Q: What are the target and the starting design?

A: The target is a DUF721 domain-containing protein from Ilumatobacteraceae, possibly a single domain of it: MTSQDRDPVSISESVNSVVNALFGPGGASVGGVFGQWEEVVGDQVAAHVRPIRLDGTHLVVEVDDPAWATQVEFLSSTIISRVSEVVGATIDRIEITVGRPT

The starting design is an 84-residue helical minibinder: SNPMLEEAKRMKEEVENGGSLEEAKKVIDRAVDAQVEMARRRGGVDEDAVRRMRRLRESLKNSNTKEAFIKALSLLIFGLFLLQ

This is the structural model for those sequences.
């Protein structure tokens, strides 16, 4: 019943729980890639290159046509770096599918 | 901010709003030439990046419709945005 020490682990756990719910790999990280996609690729591009699935660190994007696919392939490592910088999420591979925008 | 990126965005908007396709082509072609020239003067230029820049410039020059030009310009903007 002493005010001696709230457990430091308890405080750290509370902060980490909030951070993980907002920014963790299963929650905010997934929402962050999809929610911040325009910031990652730019507002001029987001309509033509769209994230459709994130399986762990494997990001699947859909593009309008083969020319967009070629550009994403060329820029893949840069996109991965920018996702880390902007979103804080780790991507190790981008898979590209060609599809029509709806 | 990258001046070429901003100029490319402006030219895209101009063409989308009915501006002259041929004038936009001239502006972008001169901007690409200037960027390549500056990059070569600095040295250490990635030859794959130079070849890709040349292909995009040819696509812009050879576009015969507003849609083809805007697409080629959007691909250029993507590269400029990510590599700035």
């Amino acid at each position: 019943m002493t005010s001696q020490d709230r457990d430091p682990v308890s405080i750290s756990e509370s902060v980490n729980s909030v951070v993980n719910a907002l920014f963790g790999p299963g929650g905010a990280s997934v929402g962050g890639v999809f929610g911040q996609w325009e910031e990652v690729v730019g507002d001029q591009v987001a309509a033509h290159v769209r994230p459709i699935r994130l399986d762990g660190t494997h990001l699947v994007v859909e593009v309008d046509d083969p020319a967009w696919a070629t550009q994403v392939e060329f820029l893949s490592s840069t996109i991965i770096s920018r996702v880390s910088e902007v979103v804080g999420a780790t991507i190790d591979r981008i898979e590209i599918t060609v599809g029509r925008p709806t | 901010s990258n001046p070429m990126l901003e100029e490319a965005k402006r030219m895209k908007e101009e063409v989308e709003n009915g501006g002259s396709l041929e004038e936009a082509k001239k502006v972008i072609d001169r901007a690409v030439d200037a960027q390549v020239e500056m990059a070569r003067r600095r040295g250490g230029v990635d030859e794959d990046a130079v070849r890709r820049m040349r292909r995009l410039r040819e696509s812009l020059k050879n576009s015969n419709t507003k849609e083809a030009f805007i697409k080629a310009l959007s691909l250029l903007i993507f590269g400029l945005f990510l590599l700035q």

All structures and outcomes here are model predictions, not experimental findings.

Q: How does the binder sit?

A: Its fourth helix lies along a largely helical, hydrophobic patch. Binder Leu75, Phe78, Phe81, Leu82 and Leu83 cover a surface that includes target Val41, Val45, Trp68, Leu75 and Ile79. At the edges, binder Lys71 forms a salt bridge with target Asp65, and binder Lys12 hydrogen-bonds to target Gln44. Each swap is made in the binder and compared with the parent, the best design so far.

Q: What does Lys71→Arg do in helix 4?

A: The mutant scores below the parent. Lysine pairs with target Asp65, whereas arginine only grazes it despite carrying the same charge. The parent keeps its lysine.

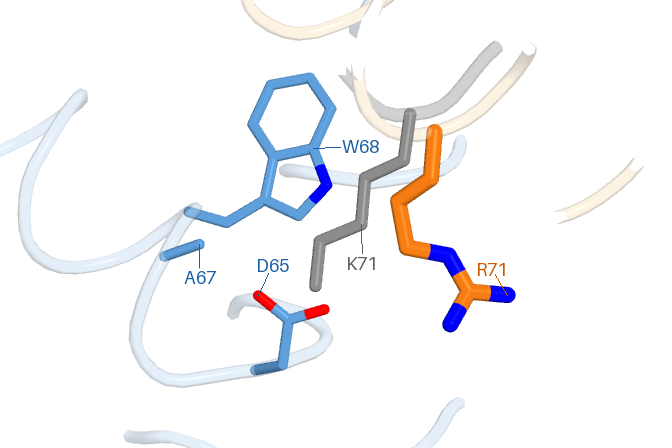
Lys71→Arg near target Asp65, Ala67 and Trp68, with the old side chain gray, the new one orange and target residues blue. Here and below, any dashes link polar atoms that lie close in one sampled model; some don't hold up in repeat predictions, and the text doesn't count them.

Q: And Phe81→Tyr, further along that helix?

A: The modelled interface improves. Phenylalanine rests against target Val41, Gly42 and Arg82. Tyrosine keeps those contacts and adds hydrogen bonds to target Arg82 and the backbone of target Glu39. Its hydroxyl seems well suited to a spot where hydrophobic surface meets polar groups. This mutant becomes the parent.

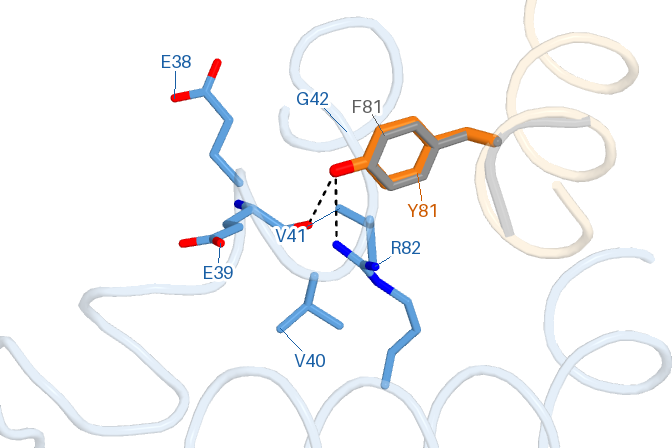
Phe81→Tyr with target Glu39, Val41, Gly42 and Arg82.

Q: What about Phe78→Leu, also in helix 4?

A: Predicted binding is sharply reduced. The phenylalanine sits amid target Val41, Val45, Trp68, Gln71, Val72, Leu75 and Ile79. With leucine, the calculation finds no reliable placement for the binder. The smaller side chain may fill this hollow less well in this parent, and Phe78 stays.

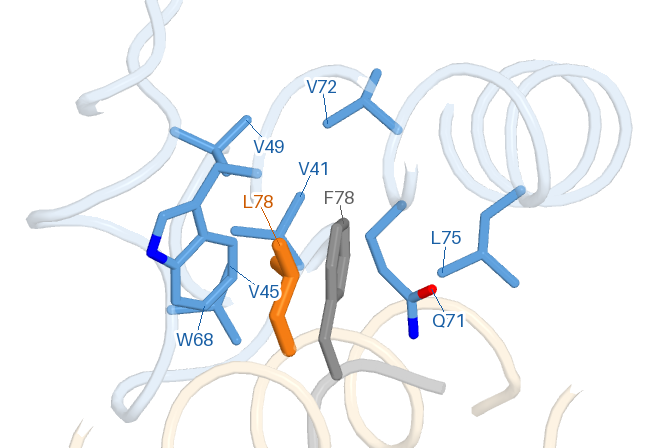
Phe78→Leu laid onto the parent's pose, with target Val41, Val45, Trp68 and Leu75.

Q: How does Ser74→Val fare, a turn earlier?

A: It is strongly disfavored by the calculation. Serine lies against target Trp68, and the valine mutant has no dependable binding arrangement. A branched side chain may crowd the tryptophan or suit the helix poorly, so serine remains.

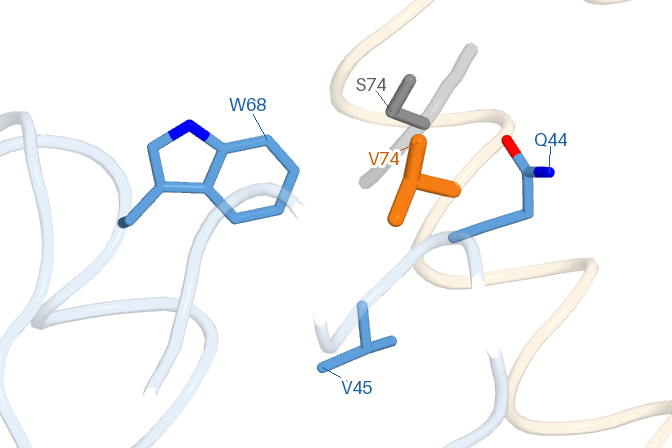
Ser74→Val with target Gln44, Val45 and Trp68.

Q: What does Lys71→Arg do now that the parent has Tyr81?

A: Predicted affinity decreases. This time arginine retains the salt bridge with target Asp65, so losing that pairing cannot be the general explanation. The contacts do not show why lysine is preferred, but it is kept.

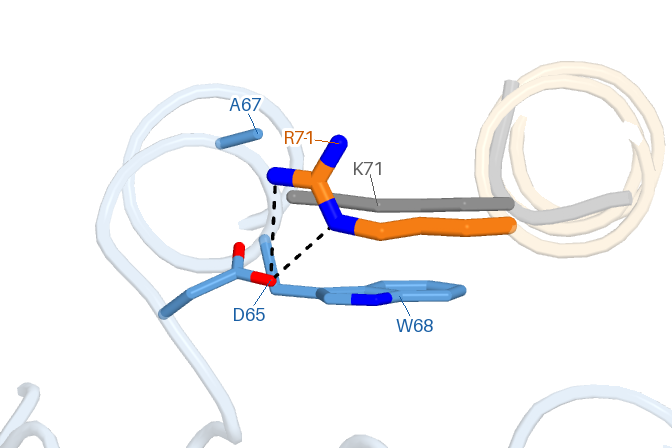
Lys71→Arg with target Asp65, Ala67 and Trp68.

Q: What comes of Leu56→Tyr in helix 3?

A: Predicted binding is essentially unchanged. Leucine hardly reaches target Gln71, while tyrosine leans against it and forms a hydrogen bond. An extra hydrogen bond need not be a net gain, perhaps because both partners give up bonds to water. The parent stands.

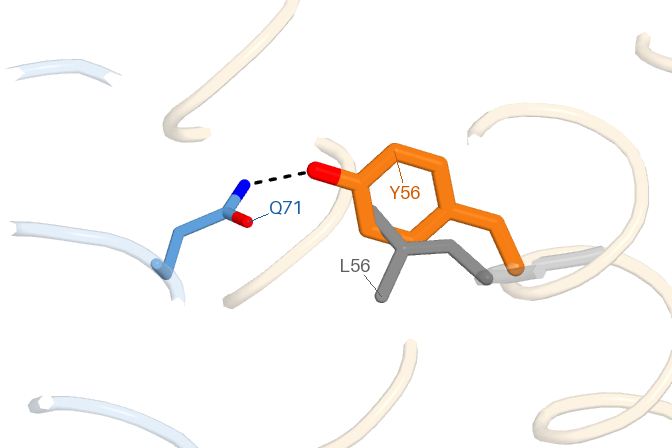
Leu56→Tyr beside target Gln71.

Q: And Lys12→Arg, over in helix 1?

A: The mutant scores far below the parent. Lysine hydrogen-bonds to target Gln44, and with arginine the binder's position becomes uncertain. Arginine can also donate hydrogen bonds, so that contact alone does not explain so large a drop. The swap is dropped.

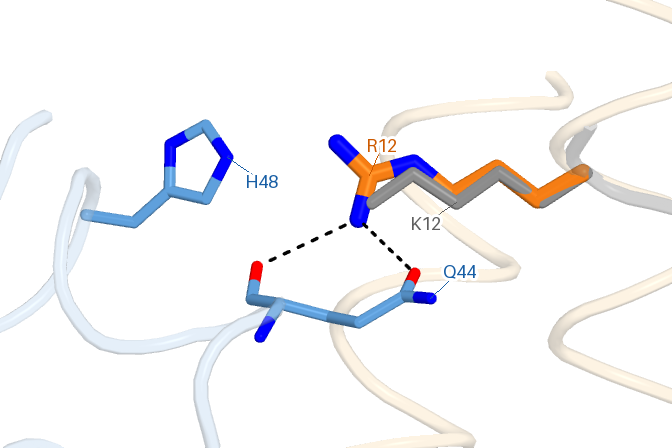
Lys12→Arg with target Gln44 and His48.

Q: What happens with Leu75→Thr in helix 4?

A: The modelled interface deteriorates severely. The binder's leucine nestles against target Ala67, Trp68 and Gln71, with a backbone hydrogen bond to that glutamine. The threonine mutant cannot be placed with confidence. Being shorter and more polar, threonine probably covers this patch poorly, and leucine is retained.

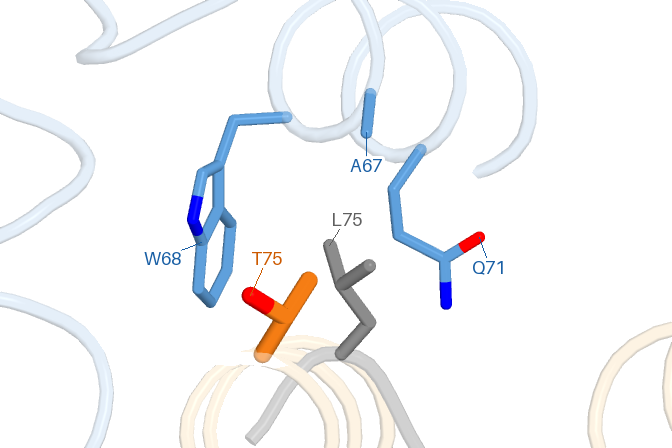
Leu75→Thr laid onto the parent's pose, with target Ala67, Trp68 and Gln71.

Q: How about Tyr81→Asn?

A: Predicted affinity decreases steeply. Tyrosine combines packing around target Val41 and Gly42 with hydrogen bonds to target Glu39 and Arg82, while asparagine yields no trustworthy complex. It can form hydrogen bonds, but it lacks the ring and reach that this position appears to need. Tyr81 stays.

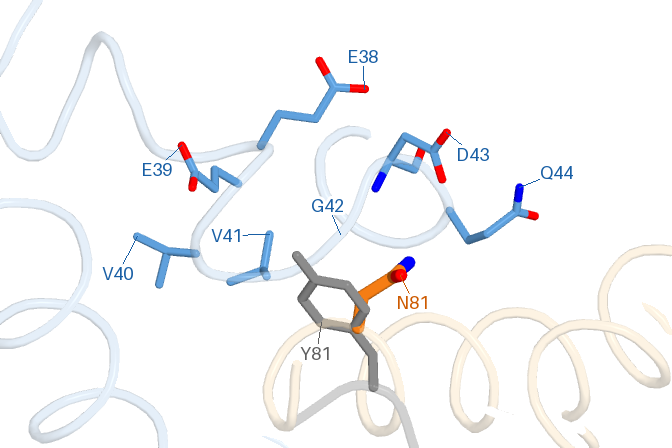
Tyr81→Asn laid onto the parent's pose, with target Glu39, Val41 and Gly42.

Q: What does Leu75→Lys do?

A: The calculation heavily disfavors it. Leucine's fit against target Ala67, Trp68 and Gln71 gives way to an unsettled prediction. Lysine has the length, but it would bring a charge to a spot that seems to prefer a hydrophobic group. The parent is unchanged.

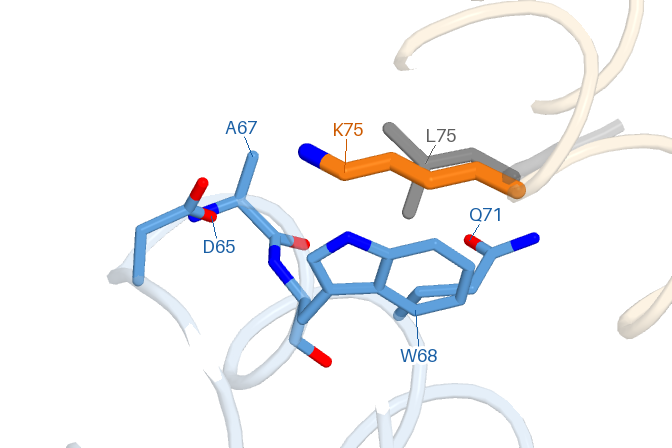
Leu75→Lys laid onto the parent's pose, with target Asp65, Ala67, Trp68 and Gln71.

Q: And Leu75→Pro?

A: This mutant scores far below the parent, and no credible binding mode emerges. Proline cannot match leucine's reach across target Ala67, Trp68 and Gln71. It also lacks a backbone NH, so it may distort helix 4. It is not adopted.

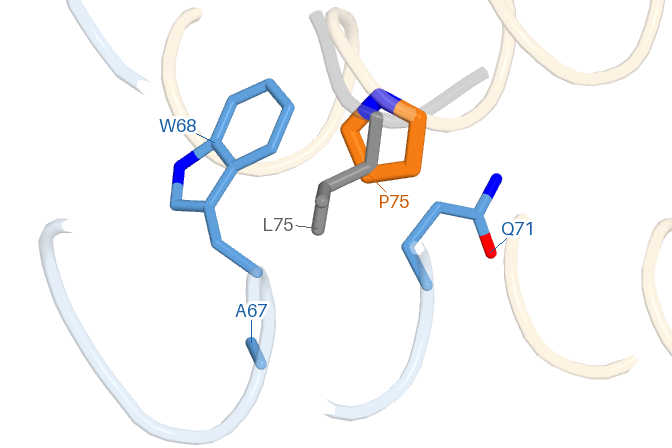
Leu75→Pro laid onto the parent's pose, with target Ala67, Trp68 and Gln71.

Q: What is the result of Leu56→Arg in helix 3?

A: The modelled interface improves greatly. Where leucine only brushes target Gln71, arginine lies against target Pro66 and Ala67. Other contacts shift too. In helix 2, binder Gln35 gains a hydrogen bond to target Gln71, and both it and binder Ala39 meet target Phe74. Meanwhile binder Arg52 leaves that phenylalanine, and binder Lys9 and Ile77 leave target Gln44.

The gain may come from this wider resettling as much as from arginine's own contacts. Since tyrosine makes little difference here, size alone seems insufficient. This mutant is the new parent.

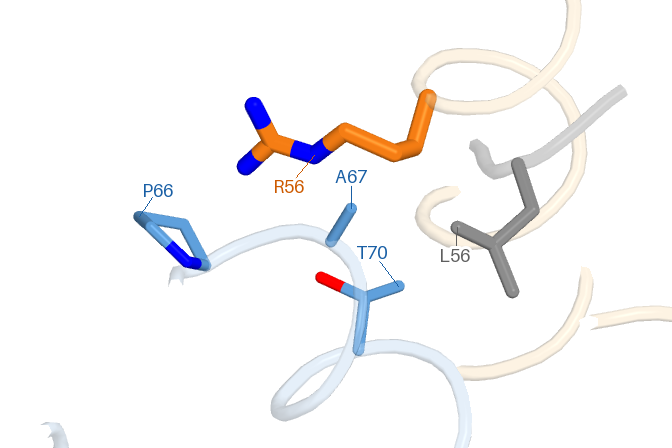
Leu56→Arg with the old binder laid onto the new pose, beside target Pro66, Ala67 and Thr70.

Q: How does Leu75→Pro fare in the parent with Arg56?

A: Predicted binding is reduced. Proline still touches target Trp68 and Gln71, but loses leucine's contact with target Ala67 and the backbone hydrogen bond. The salt bridge from binder Lys71 to target Asp65 also goes, as do contacts of binder Val45 with target Phe74 and binder Phe78 with target Gln71. This parent seems to withstand proline better, yet leucine is still preferred and stays.

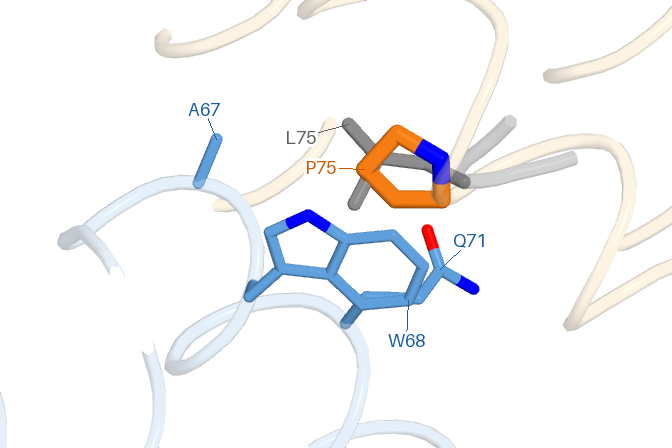
Leu75→Pro with target Ala67, Trp68 and Gln71.

Q: And Phe78→Leu in this same parent?

A: The mutant scores above the parent. Leucine keeps the contacts with target Val41, Val45, Trp68 and Leu75, giving up those with target Gln71, Val72 and Ile79. Binder Lys9 and Ile77 return to target Gln44, and Ile77 also reaches target Val45, while binder Val45 and Leu83 lose touch with target Phe74.

The same swap is strongly disfavored without Arg56, so its effect depends on context. Possibly the resettled binder is secure enough for a smaller side chain to let it lean toward target Gln44. Leu78 is carried forward.

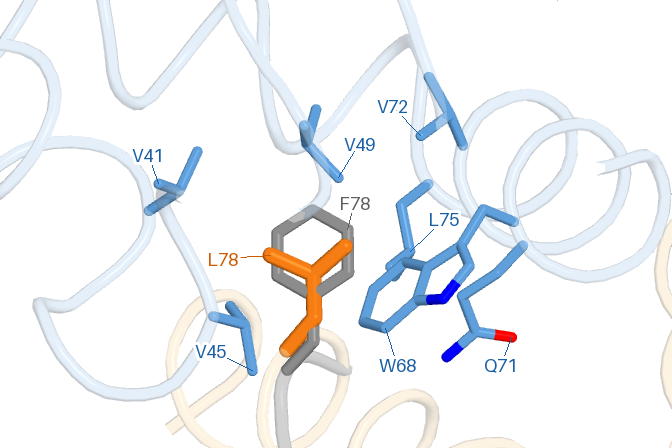
Phe78→Leu with target Val41, Val45, Trp68 and Leu75.

Q: What does Lys9→Tyr do in helix 1?

A: The mutant scores about level with the parent. Either side chain rests on target Gln44, although binder Ile77 loses its contact with that glutamine in the mutant. This edge position appears to accept a ring or a charged chain, and lysine remains.

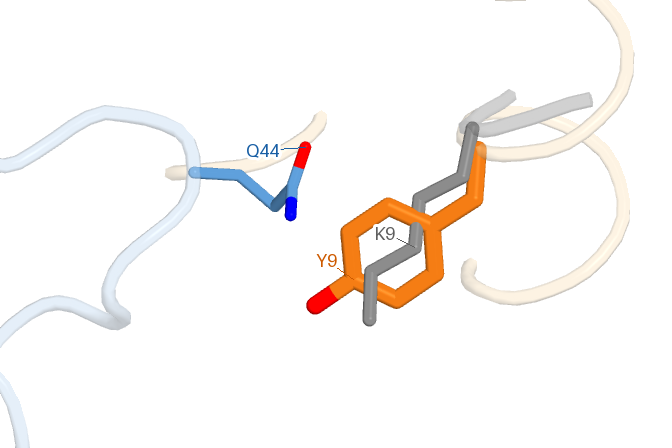
Lys9→Tyr beside target Gln44.

Q: What about Arg52→Leu in helix 3?

A: Predicted affinity stays about the same. Arginine forms a salt bridge with target Glu73, whereas leucine sits against target Thr70. The new packing may offset the lost charge pair, or neither may contribute much. The parent keeps Arg52.

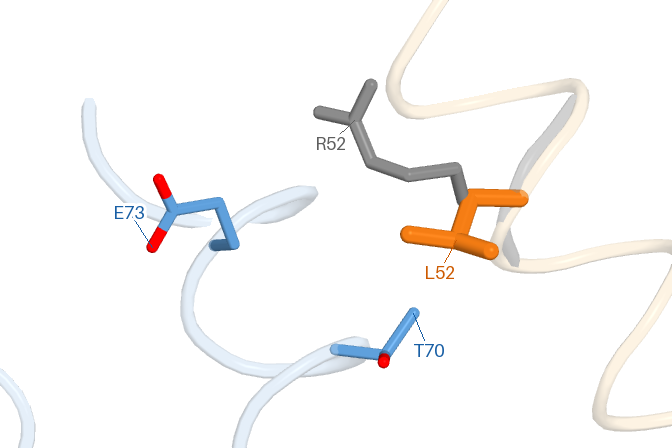
Arg52→Leu with target Thr70 and Glu73.

Q: Which design is best overall?

A: The one carrying Phe81→Tyr, Leu56→Arg and Phe78→Leu. It scores far above the start, and its interface is predicted with confidence: SNPMLEEAKRMKEEVENGGSLEEAKKVIDRAVDAQVEMARRRGGVDEDAVRRMRRRRESLKNSNTKEAFIKALSLLILGLYLLQ

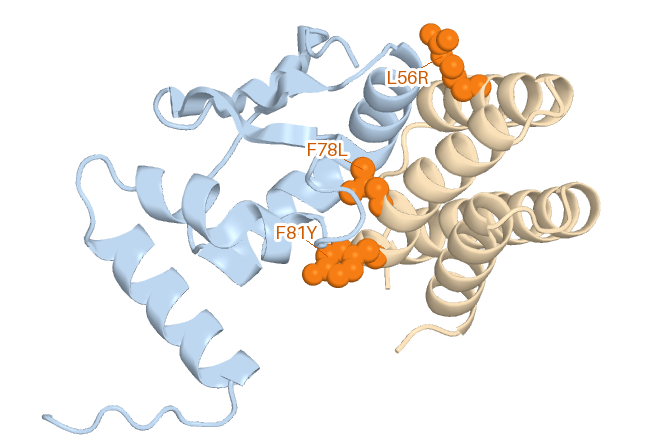
The final complex, with the target pale blue, the binder pale orange and the side chains that differ from the start as orange spheres.

Q: What does this target want from a binder?

A: The predictions favor a helix with hydrophobic side chains across target Val41, Val45, Trp68 and Leu75. That means leucine at binder position 75, a small serine at 74 beside the tryptophan, and a hydrophobic residue at 78, where leucine is preferred with Arg56 and phenylalanine without it. Binder Leu82 and Leu83 extend this surface, though neither is varied. At binder position 81, tyrosine supplies both a ring for target Val41 and hydrogen bonds to target Arg82 and the backbone of target Glu39.

They also favor support from the neighboring helices. In the final model, binder Arg56 lies along target Pro66 and Ala67 and hydrogen-bonds to target Thr70, while helices 2 and 3 gather around target Gln71 and Phe74. Lysine is preferred at binder position 71, opposite target Asp65, and binder positions 9 and 52 tolerate the alternatives tried.

The calculations argue against threonine, lysine or proline at binder position 75, valine at 74, asparagine at 81, and arginine in place of lysine at 12 or 71.